The antibody Fv studied here covered a stretch of short helices and loops in the C-terminal part of a carrier domain-containing protein from Verrucomicrobiaceae. This surface combined exposed prolines and aromatic rings with scattered charges and accessible backbone groups.

Target sequence: MSSNPNRDPETLRRTLLTLVNEELPRLHGRTPQDWPPVSSDTQLFETGRLDSLSILHLIGAIEDHTGQPVPDWLVSMKYFQSIETITQTFGHEPTHSNA

Starting Fv: VH: EVQLQESGPGLVKPSETLSLTCTVSGFSLTSYHVSWVRQPPGKGLEWLGVMLKTGDTSYNSVFKSRLTISKDNSKNQVSLKLSSVTAADTAVYYCARITIKGWTFGYWGQGTLVTVSS VL: DIVLTQSPDSLAVSLGERATINCRASESVTKNGKTYLHWFQQKPGQPPKLLIYRGSNRESGIPDRFSGSGSRTDFTLTISSLQAEDVAVYYCHQTLKLPMTFGGGTKVEIK

This is the structural model for those sequences.
């Protein structure tokens, strides 16, 4: 058991889904009817879910979960297309795969 | 152990395509990102682009459409193609594995010299 | 593009003396308290070797005489007591924004 934070990609995915489906709508005063839940494959830009403020919350969640900084060049539509894209890019797949 | 090794022809004629392969061992290309960096003789280092573990790429815009980076995960190979080469493309070409501790380069290949000459 | 300017271009230092290498970035490479400036050593005929990552963290296997300091736009690599094996070219490198860029290098020699 490592002392590292939960870096498992599945945990990151769940954290981001909760952020987008529950926390952000609450902060913006939205209801499920005018802010339907997304899946991990939902295209965040095309559905209007990704604005400047939401991106900042997503970055914060990624950094909190991974313990690693996110450089500016990864903060783009290309890498933030969906929760699945973010999870695959930043998820802590076996970081000790040298064994 | 982690190893990266560049290979390809040492001499390429002007206007032709430079083609290099980086063969990796000791890690999986589905778990780590790899960059290409070059160094003209007697000069500094120039970042070319990155192949992310996801298969996505980002390129130094200086090369515009001349540069393609691709990979074959099952062969442990990352490839570089640079089209329409000139003498300015003469350099030692390196592949390097990214460490996410700063998104910098923790492991480098030994490099391969490519000379563009008639 | 973030331009990294190193000074001096070359430096001659007596064995056991301190060597100081500076790197100035054209815009900040520190964001939210996190630094994206790194230092490499390159000996002739060899690939670069990572010495310092994120401004001040020594890579595994790097001797204690190497240290990095600075923030935002101004960074320093210090070799506290120069050894013969430290003769090399030293590069700073930033990874905050694309294209990733390197400084022009500082050649360190024994005087």
């Amino acid at each position: 058991m490592s002392s590292n934070p939960n870096r498992d990609p599945e945990t990151l995915r769940r954290t981001l889904l909760t952020l987008v489906n529950e926390e952000l709508p609450r902060l913006h005063g939205r209801t499920p009817q005018d802010w339907p839940p997304v899946s991990s494959d939902t295209q965040l830009f095309e559905t209007g879910r990704l604005d400047s403020l939401s991106i900042l919350h997503l970055i914060g969640a990624i950094e909190d979960h991974t313990g690693q900084p996110v450089p500016d060049w990864l903060v783009s539509m290309k890498y933030f297309q969906s929760i699945e894209t973010i999870t695959q890019t930043f998820g802590h797949e076996p970081t000790h795969s040298n064994a | 152990e982690v190893q990266l090794q560049e290979s390809g022809p040492g001499l390429v004629k002007p206007s032709e395509t430079l083609s290099l392969t980086c063969t990796v061992s000791g890690f999986s290309l589905t778990s780590y990102h790899v960059s290409w960096v070059r160094q003209p003789p007697g000069k500094g280092l120039e970042w070319l682009g990155v192949m992310l573990k996801t298969g996505d790429t980002s390129y130094n815009s200086v090369f515009k459409s001349r540069l393609t980076i691709s990979k074959d995960n099952s062969k442990n190979q990352v490839s570089l193609k640079l089209s329409s080469v000139t003498a300015a493309d003469t350099a030692v070409y390196y592949c390097a594995r990214i460490t996410i501790k700063g998104w910098t380069f923790g492991y480098w290949g030994q490099g391969t010299l490519v000379t563009v000459s008639s | 593009d973030i331009v990294l300017t190193q000074s001096p271009d070359s430096l001659a230092v007596s064995l056991g003396e301190r060597a100081t290498i500076n790197c100035r970035a054209s815009e900040s490479v520190t964001k939210n308290g996190k630094t994206y400036l790194h230092w490499f050593q390159q000996k002739p005929g060899q690939p670069p070797k990572l010495l310092i990552y994120r401004g001040s963290n020594r890579e595994s296997g790097i001797p204690d005489r190497f240290s990095g300091s600075g923030s935002r736009t101004d960074f320093t690599l210090t070799i506290s007591s120069l050894q013969a094996e430290d003769v090399a070219v030293y590069y700073c490198h930033q990874t905050l924004k694309l294209p990733m860029t390197f400084g022009g290098g500082t050649k360190v020699e024994i005087k």

Residues of the Fv are prefixed HC (heavy chain) or LC (light chain), and those without a prefix belong to the target. Numbering runs sequentially along each chain. All structures and effects described below were computed, with each design judged at its predicted interface, and none was measured.

In the starting model, the light chain lay along the segment from Pro69 to Trp73, with HC Trp103 of CDR-H3 resting against Pro71, Trp73 and Leu74. CDR-H2 covered Lys78, Tyr79, Gln88 and Gly91. Each step introduced one or more mutations into the parent, the best design up to that point, and was compared with it.

## Step 1: LC Tyr36

The first mutation was LC Y36W, in CDR-L1. The tyrosine lay against Pro69, Val70 and Pro71 and formed a hydrogen bond to the Val70 backbone. Predicted affinity was much higher with tryptophan, and this variant became the parent.

The indole touched the same three residues but did not retain the hydrogen bond. Proline rings pair well with aromatic faces, so broader coverage of this nonpolar patch probably outweighed the lost polar contact.

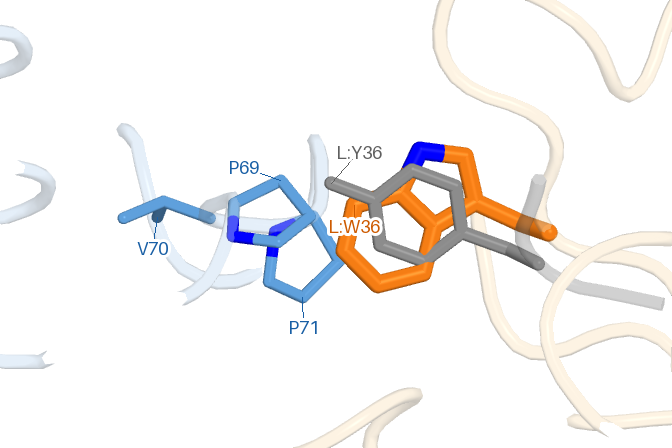
LC Y36W beside Pro69, Val70 and Pro71, with the old side chain in gray, the new one in orange and target residues in blue, as in the other close-ups. Throughout, dashed lines are the polar contacts of just the one model drawn; the text follows the consensus of the predictions, so the two can differ.

## Step 2: HC Ile100

HC I100R replaced a CDR-H3 isoleucine that packed against Thr66 and Gln68. The modelled interaction became much weaker, and the parent was retained.

The arginine left both residues and lay against His92. In this version of the loop, a compact hydrophobic contact seems to have been exchanged for a flexible, charged side chain that found little to hold it.

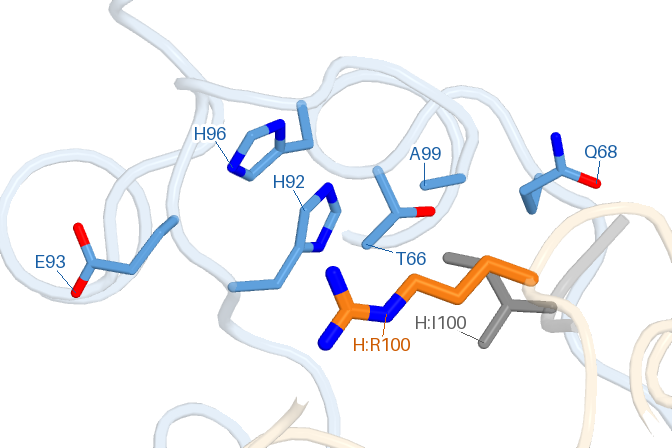
HC I100R, with Thr66, Gln68 and His92 among the target residues shown.

## Step 3: CDR-H1 and CDR-H3

HC S31Y + HC I100R + HC K101L combined the same arginine with two further mutations. In the parent, HC Ser31 only grazed Glu93, HC Ile100 contacted Thr66 and Gln68, and HC Lys101 rested on Gln68. Predicted binding was essentially unchanged, so the parent stayed.

HC Tyr31 reached His92, while HC Leu101 made only glancing contact with Gly67 and Pro69. HC Arg100 now hydrogen-bonded to the Thr66 backbone and, through its own backbone, to Gln68. Nearby, HC Trp103 gained contacts with Gln68 and the Pro69 backbone, although HC Asp56 lost touch with Lys78. The accompanying mutations evidently offset the cost of the arginine, perhaps by letting CDR-H3 settle differently.

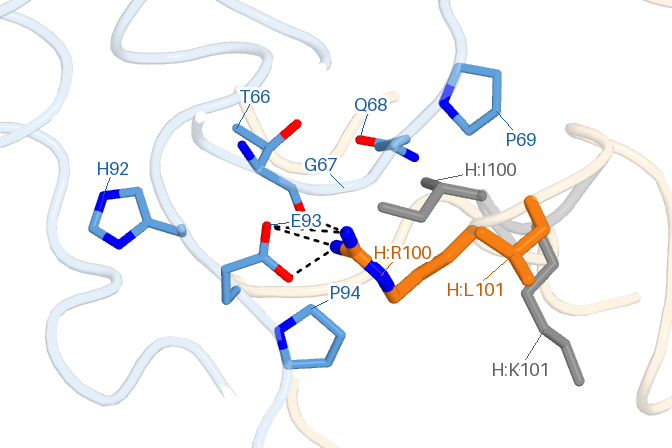
HC I100R + HC K101L near Thr66, Gly67, Gln68 and Pro69.

## Step 4: Around Lys78, Gln68 and Asp72

The next set was HC D56W + HC K101S + LC K97H. The original residues packed against Lys78, Gln68 and Asp72, respectively. By the model, this variant was far less likely to bind, and it was discarded.

It could not be placed reliably on the target, which left no new contacts to interpret. Two of the mutations removed charges that complemented neighboring target residues, and the tryptophan added considerable bulk, but their separate effects could not be resolved.

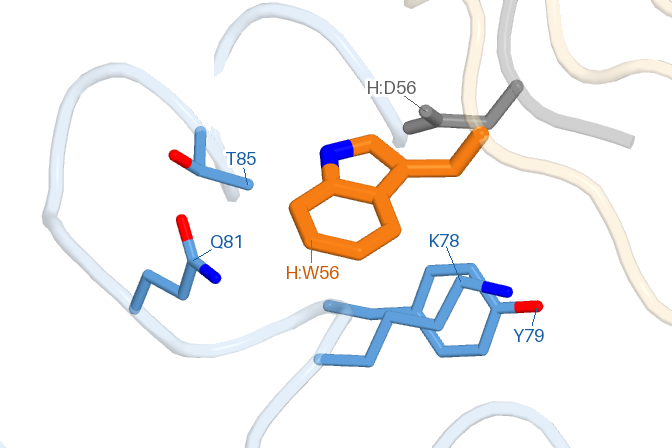
HC D56W with Lys78, Tyr79, Gln81 and Thr85.

## Step 5: HC Ser31

HC S31Y was then tested alone, at the CDR-H1 position where serine scarcely reached Glu93. Predicted affinity remained about level, and the mutation was not carried forward.

The tyrosine again packed against His92. A new contact at this edge of the interface apparently added little, which suggested that HC Leu101 was the likelier source of the compensation in step 3.

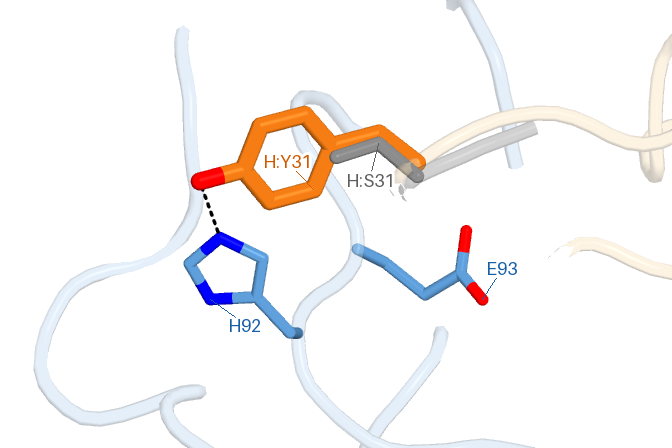
HC S31Y next to His92 and Glu93.

## Step 6: LC Arg54

LC R54L altered a CDR-L2 arginine that hydrogen-bonded to Gln68 and lay against Pro69. The mutation was computed to be unfavorable and was dropped.

Leucine kept the Pro69 contact but had no polar group to offer Gln68, and the contact between HC Asp56 and Lys78 also disappeared. Arginine may have suited this site because its long side chain could both cover the proline and reach a polar partner.

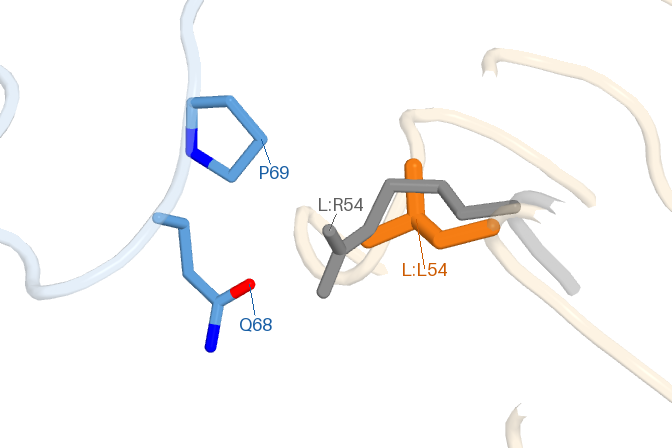
LC R54L alongside Gln68 and Pro69.

## Step 7: CDR-H2, CDR-L1 and CDR-L3

HC T54L + LC W36F + LC T95S changed three separate contact points. HC Thr54 packed on Gln88, LC Trp36 covered Pro69 through Pro71, and the backbone of LC Thr95 hydrogen-bonded to Trp73. Predicted binding was weaker, leaving the parent in place.

All three replacements kept those contacts. HC His33 even gained a hydrogen bond to the Thr89 backbone, and HC Lys53 one to that of Gln88. The contacts therefore did not explain the decline. A smaller ring over the prolines may have contributed, but so may either of the other mutations.

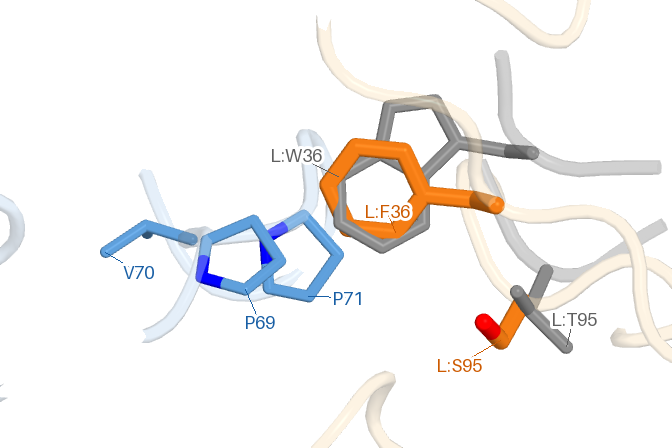
LC W36F + LC T95S, shown with Pro69, Val70 and Pro71.

## Step 8: CDR-H3 and CDR-L1

HC I100R + HC K101L + LC K31S paired the two CDR-H3 mutations with one in CDR-L1. In the parent, HC Ile100 touched Thr66 and Gln68, HC Lys101 touched Gln68, and LC Lys31 formed a salt bridge with Asp72. The modelled interaction grew stronger, and all three mutations passed into the new parent.

CDR-H3 now engaged the target's C-terminal tail. HC Arg100 packed against His92 and Thr95, and its backbone hydrogen-bonded to Gln68 and to the Ala99 backbone. HC Leu101 lay against Ser97 and Asn98, and Asn98 formed hydrogen bonds with HC Thr99 and the backbones of HC Leu101 and HC Gly102. LC Ser31 replaced the salt bridge with a hydrogen bond to Asp72.

The network around the tail offered a plausible reason for the gain. However, the same CDR-H3 pair had not produced it in step 3, and LC K31S was never tested alone, so the gain could only be assigned to the combination.

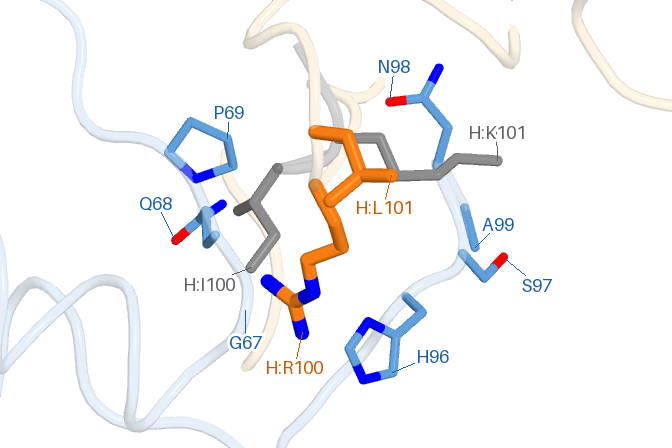
HC I100R + HC K101L with Gln68 and the target segment from His96 to Ala99.

## Step 9: Around Trp73 and Pro69

HC V50K + HC W103F + LC R54F followed. HC Val50 was only marginally in contact with Trp73, and LC Arg54 rested on Pro69. HC Trp103 packed against Gln68, Pro71, Trp73 and Leu74 and hydrogen-bonded to the Pro69 backbone. The set was computed to be strongly unfavorable and was rejected.

The model yielded no dependable arrangement of the complex. Phenylalanine lacks both the reach and the ring NH of tryptophan, and lysine would have brought a charge close to Trp73. Either could have mattered, as could the loss of LC Arg54.

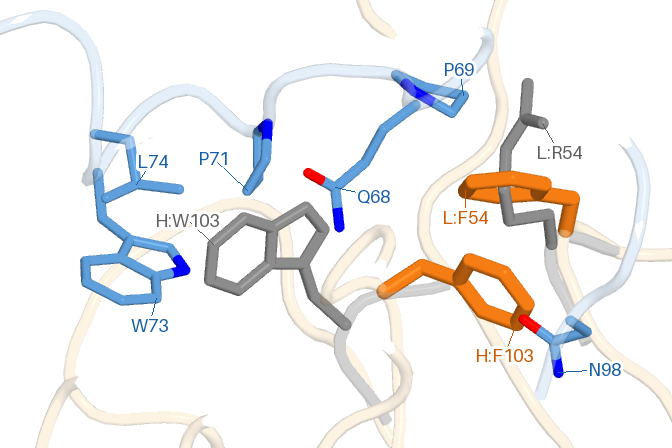
HC W103F + LC R54F laid onto the parent's pose, with Gln68, Pro69, Pro71, Trp73 and Leu74.

## Step 10: HC Leu101

HC L101S shortened the side chain that lay against Ser97 and Asn98, at a position whose backbone also bonded to Asn98. Predicted affinity was much lower, and the leucine was kept.

The serine hydrogen-bonded to Gln68 instead of contacting the tail. Its neighbors were disturbed too: HC Arg100 and HC Trp103 lost their contacts with Gln68, and HC Gly102 its bond to Asn98. Leucine thus appeared to support the arrangement of the whole loop when arginine preceded it.

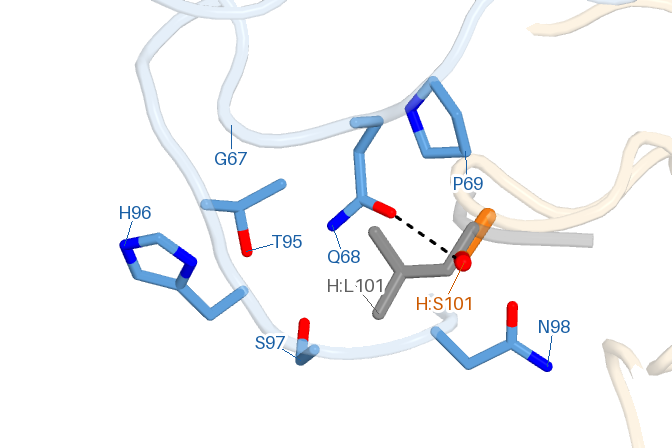
HC L101S with Gln68, Ser97 and Asn98 among the surrounding target residues.

## Step 11: HC Thr54

HC T54L, previously part of step 7, was examined alone in the current parent, where the threonine packed on Gln88. Predicted binding became much weaker, so the parent did not change.

Leucine still touched Gln88, and the contacts gave no clear account of so large an effect. A small, polar residue may fit this CDR-H2 turn and its glutamine partner better. The result also made this mutation a possible contributor to the decline in step 7.

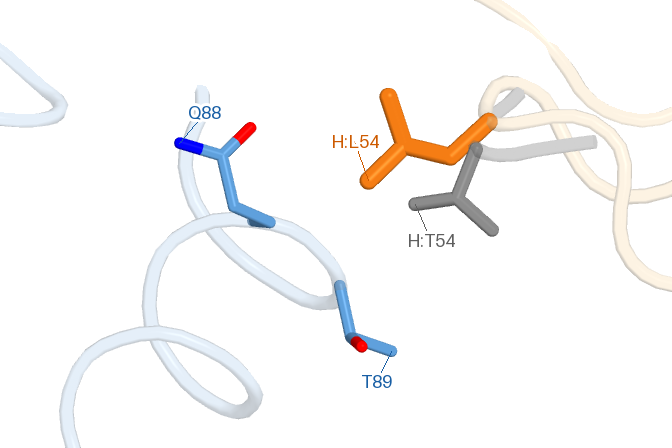
HC T54L beside Gln88 and Thr89.

## Step 12: LC Leu98

LC L98M was a conservative exchange at one of the CDR-L3 residues packed against Trp73. The variant was less likely to bind, according to the model, and was set aside.

Methionine maintained the contact with Trp73, but the hydrogen bond from HC Ser58 to Tyr79 was lost. The branched, less flexible leucine may have fitted the indole more closely and helped keep the adjacent heavy chain in position.

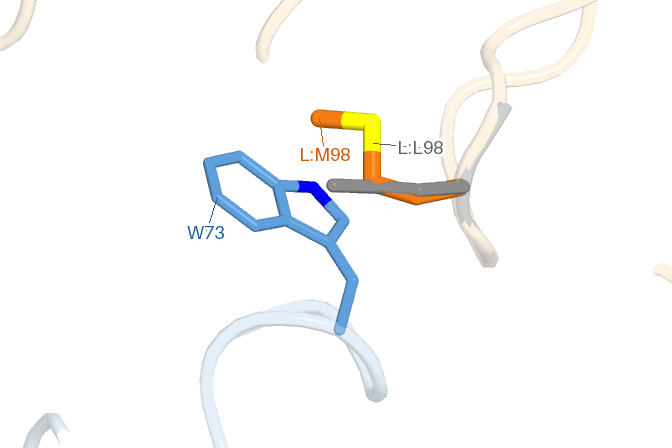
LC L98M against Trp73.

## Step 13: LC Asn32

LC N32G removed a CDR-L1 side chain that just brushed Leu56. The modelled interaction was about as strong as before, and the parent was retained.

Glycine made no persistent contact with the target. The asparagine had presumably contributed little, as would be expected at the rim of the site.

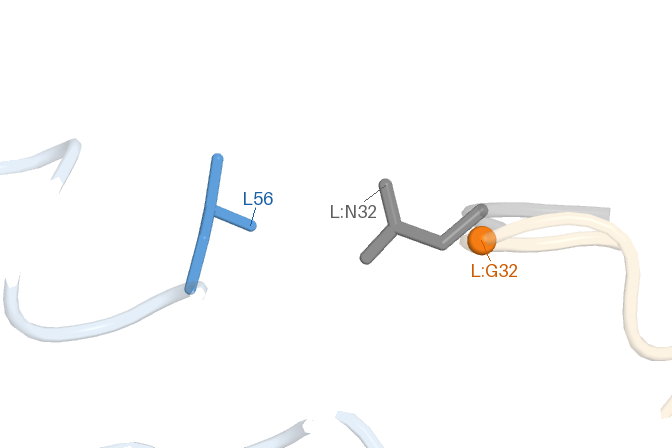
LC N32G near Leu56.

## Step 14: LC Lys34

In the same loop, LC K34G removed a lysine that formed a salt bridge with Glu63 and packed on Pro69. Predicted affinity was lower, and the mutation was not adopted.

The salt bridge vanished, and only a slight contact with Pro69 remained. The tail contacts also shifted: HC Thr99 lost its bond to Asn98 and HC Arg100 its bond to Ala99, while new bonds formed from HC Arg100 to Asn98 and from HC Arg97 to Ala99. These apparently did not make up for a side chain that supplied both a complementary charge and nonpolar contact.

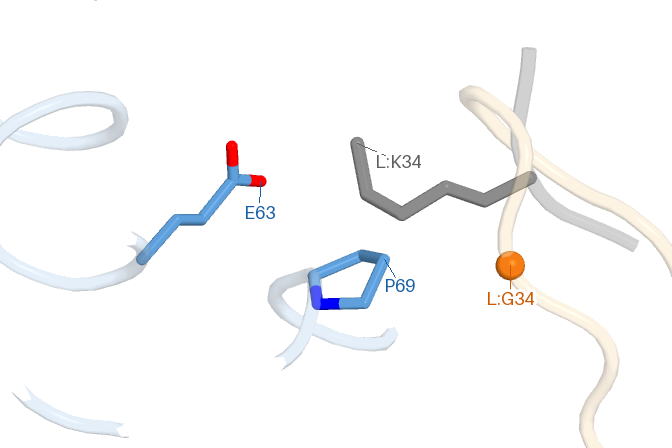
LC K34G with Glu63 and Pro69.

## Step 15: HC Arg100

HC R100S replaced the arginine that packed against His92 and Thr95 and made backbone hydrogen bonds with Gln68 and Ala99. This proved unfavorable in the computation, and the arginine stayed.

Serine touched only Gln68. HC Thr99 and HC Leu101 lost their hydrogen bonds to Asn98, and new CDR-H2 contacts with Thr89 did not appear to compensate. The long side chain probably helped hold the tail in this parent, even though arginine had been costly when introduced alone in step 2.

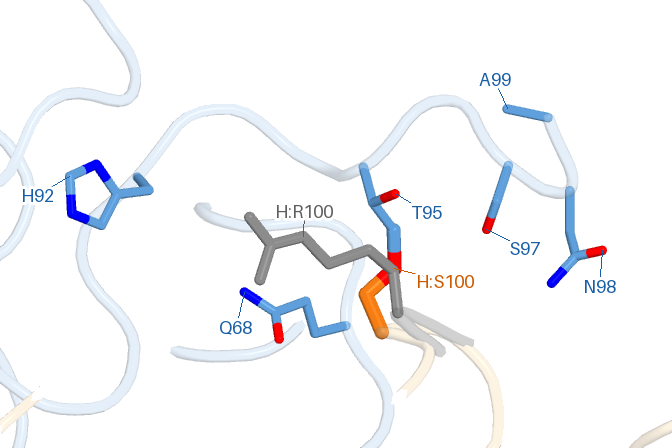
HC R100S with Gln68, His92, Thr95 and Asn98.

## Step 16: Around Tyr79, Asp72 and Trp73

HC S58F + LC S31D + LC T95R changed three small hydrogen-bonding residues. HC Ser58 bonded to Tyr79, LC Ser31 to Asp72, and the backbone of LC Thr95 to Trp73. The model rated the variant far less likely to bind, and it was discarded.

No trustworthy binding geometry emerged. Aspartate would be expected to repel Asp72, phenylalanine lacks the hydroxyl that engaged Tyr79, and arginine might crowd Trp73, although none of these effects was isolated.

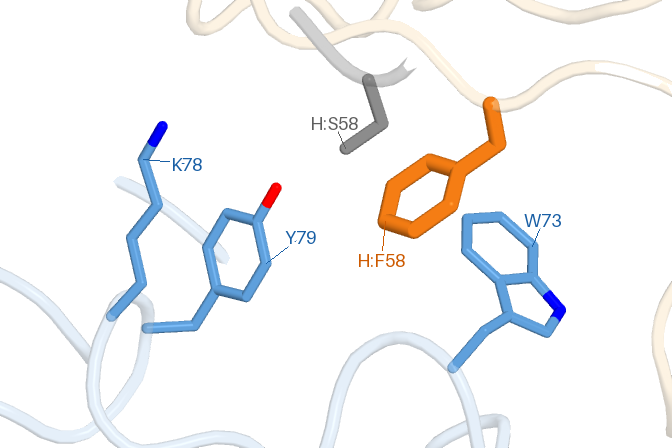
HC S58F with Trp73, Lys78 and Tyr79.

## The resulting design

The best design was that of step 8, carrying LC Y36W + HC I100R + HC K101L + LC K31S. Its predicted binding was much stronger than that of the starting Fv, although the interface was modelled with only moderate confidence. In this model, LC Tyr53 and LC Glu59 also contacted Asn98.

Final sequence: VH: EVQLQESGPGLVKPSETLSLTCTVSGFSLTSYHVSWVRQPPGKGLEWLGVMLKTGDTSYNSVFKSRLTISKDNSKNQVSLKLSSVTAADTAVYYCARITRLGWTFGYWGQGTLVTVSS VL: DIVLTQSPDSLAVSLGERATINCRASESVTSNGKTWLHWFQQKPGQPPKLLIYRGSNRESGIPDRFSGSGSRTDFTLTISSLQAEDVAVYYCHQTLKLPMTFGGGTKVEIK

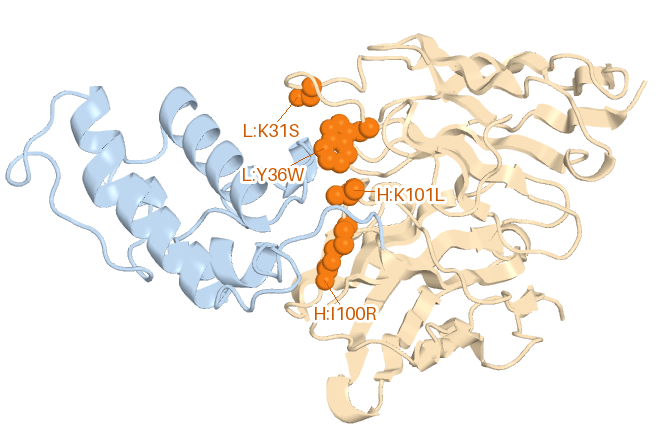
The whole final complex, with the target in pale blue, the binder in pale orange and side chains that differ from the start as orange spheres.

## What the target asked of a binder

The predictions favored broad aromatic and aliphatic coverage of Pro69 through Leu74. Tryptophan at LC 36 gave the clearest single gain, and leucine was preferred to methionine at LC 98. HC Trp103, LC Met100 and the backbone bonds from LC Thr95 and LC Leu96 completed this core, though their individual contributions were not tested.

Around the core, the model preferred long basic side chains at LC 34 and LC 54, near Glu63 and Gln68, and threonine at HC 54 beside Gln88. Serines at HC 58 and LC 31 supplied hydrogen bonds to Tyr79 and Asp72. The tail was best engaged by HC Arg100 and HC Leu101 together, in the presence of LC Ser31, though a pose resting on a possibly flexible chain end deserved caution.

The predictions argued against introducing HC Arg100 alone, shortening either member of that pair to serine, placing leucine at HC 54 or LC 54, and removing LC Lys34. Sets that added bulk or altered charge near Asp72, Trp73, Lys78 and Tyr79 also fared poorly, whereas the mutations tried at the peripheral positions HC 31 and LC 32 made little difference.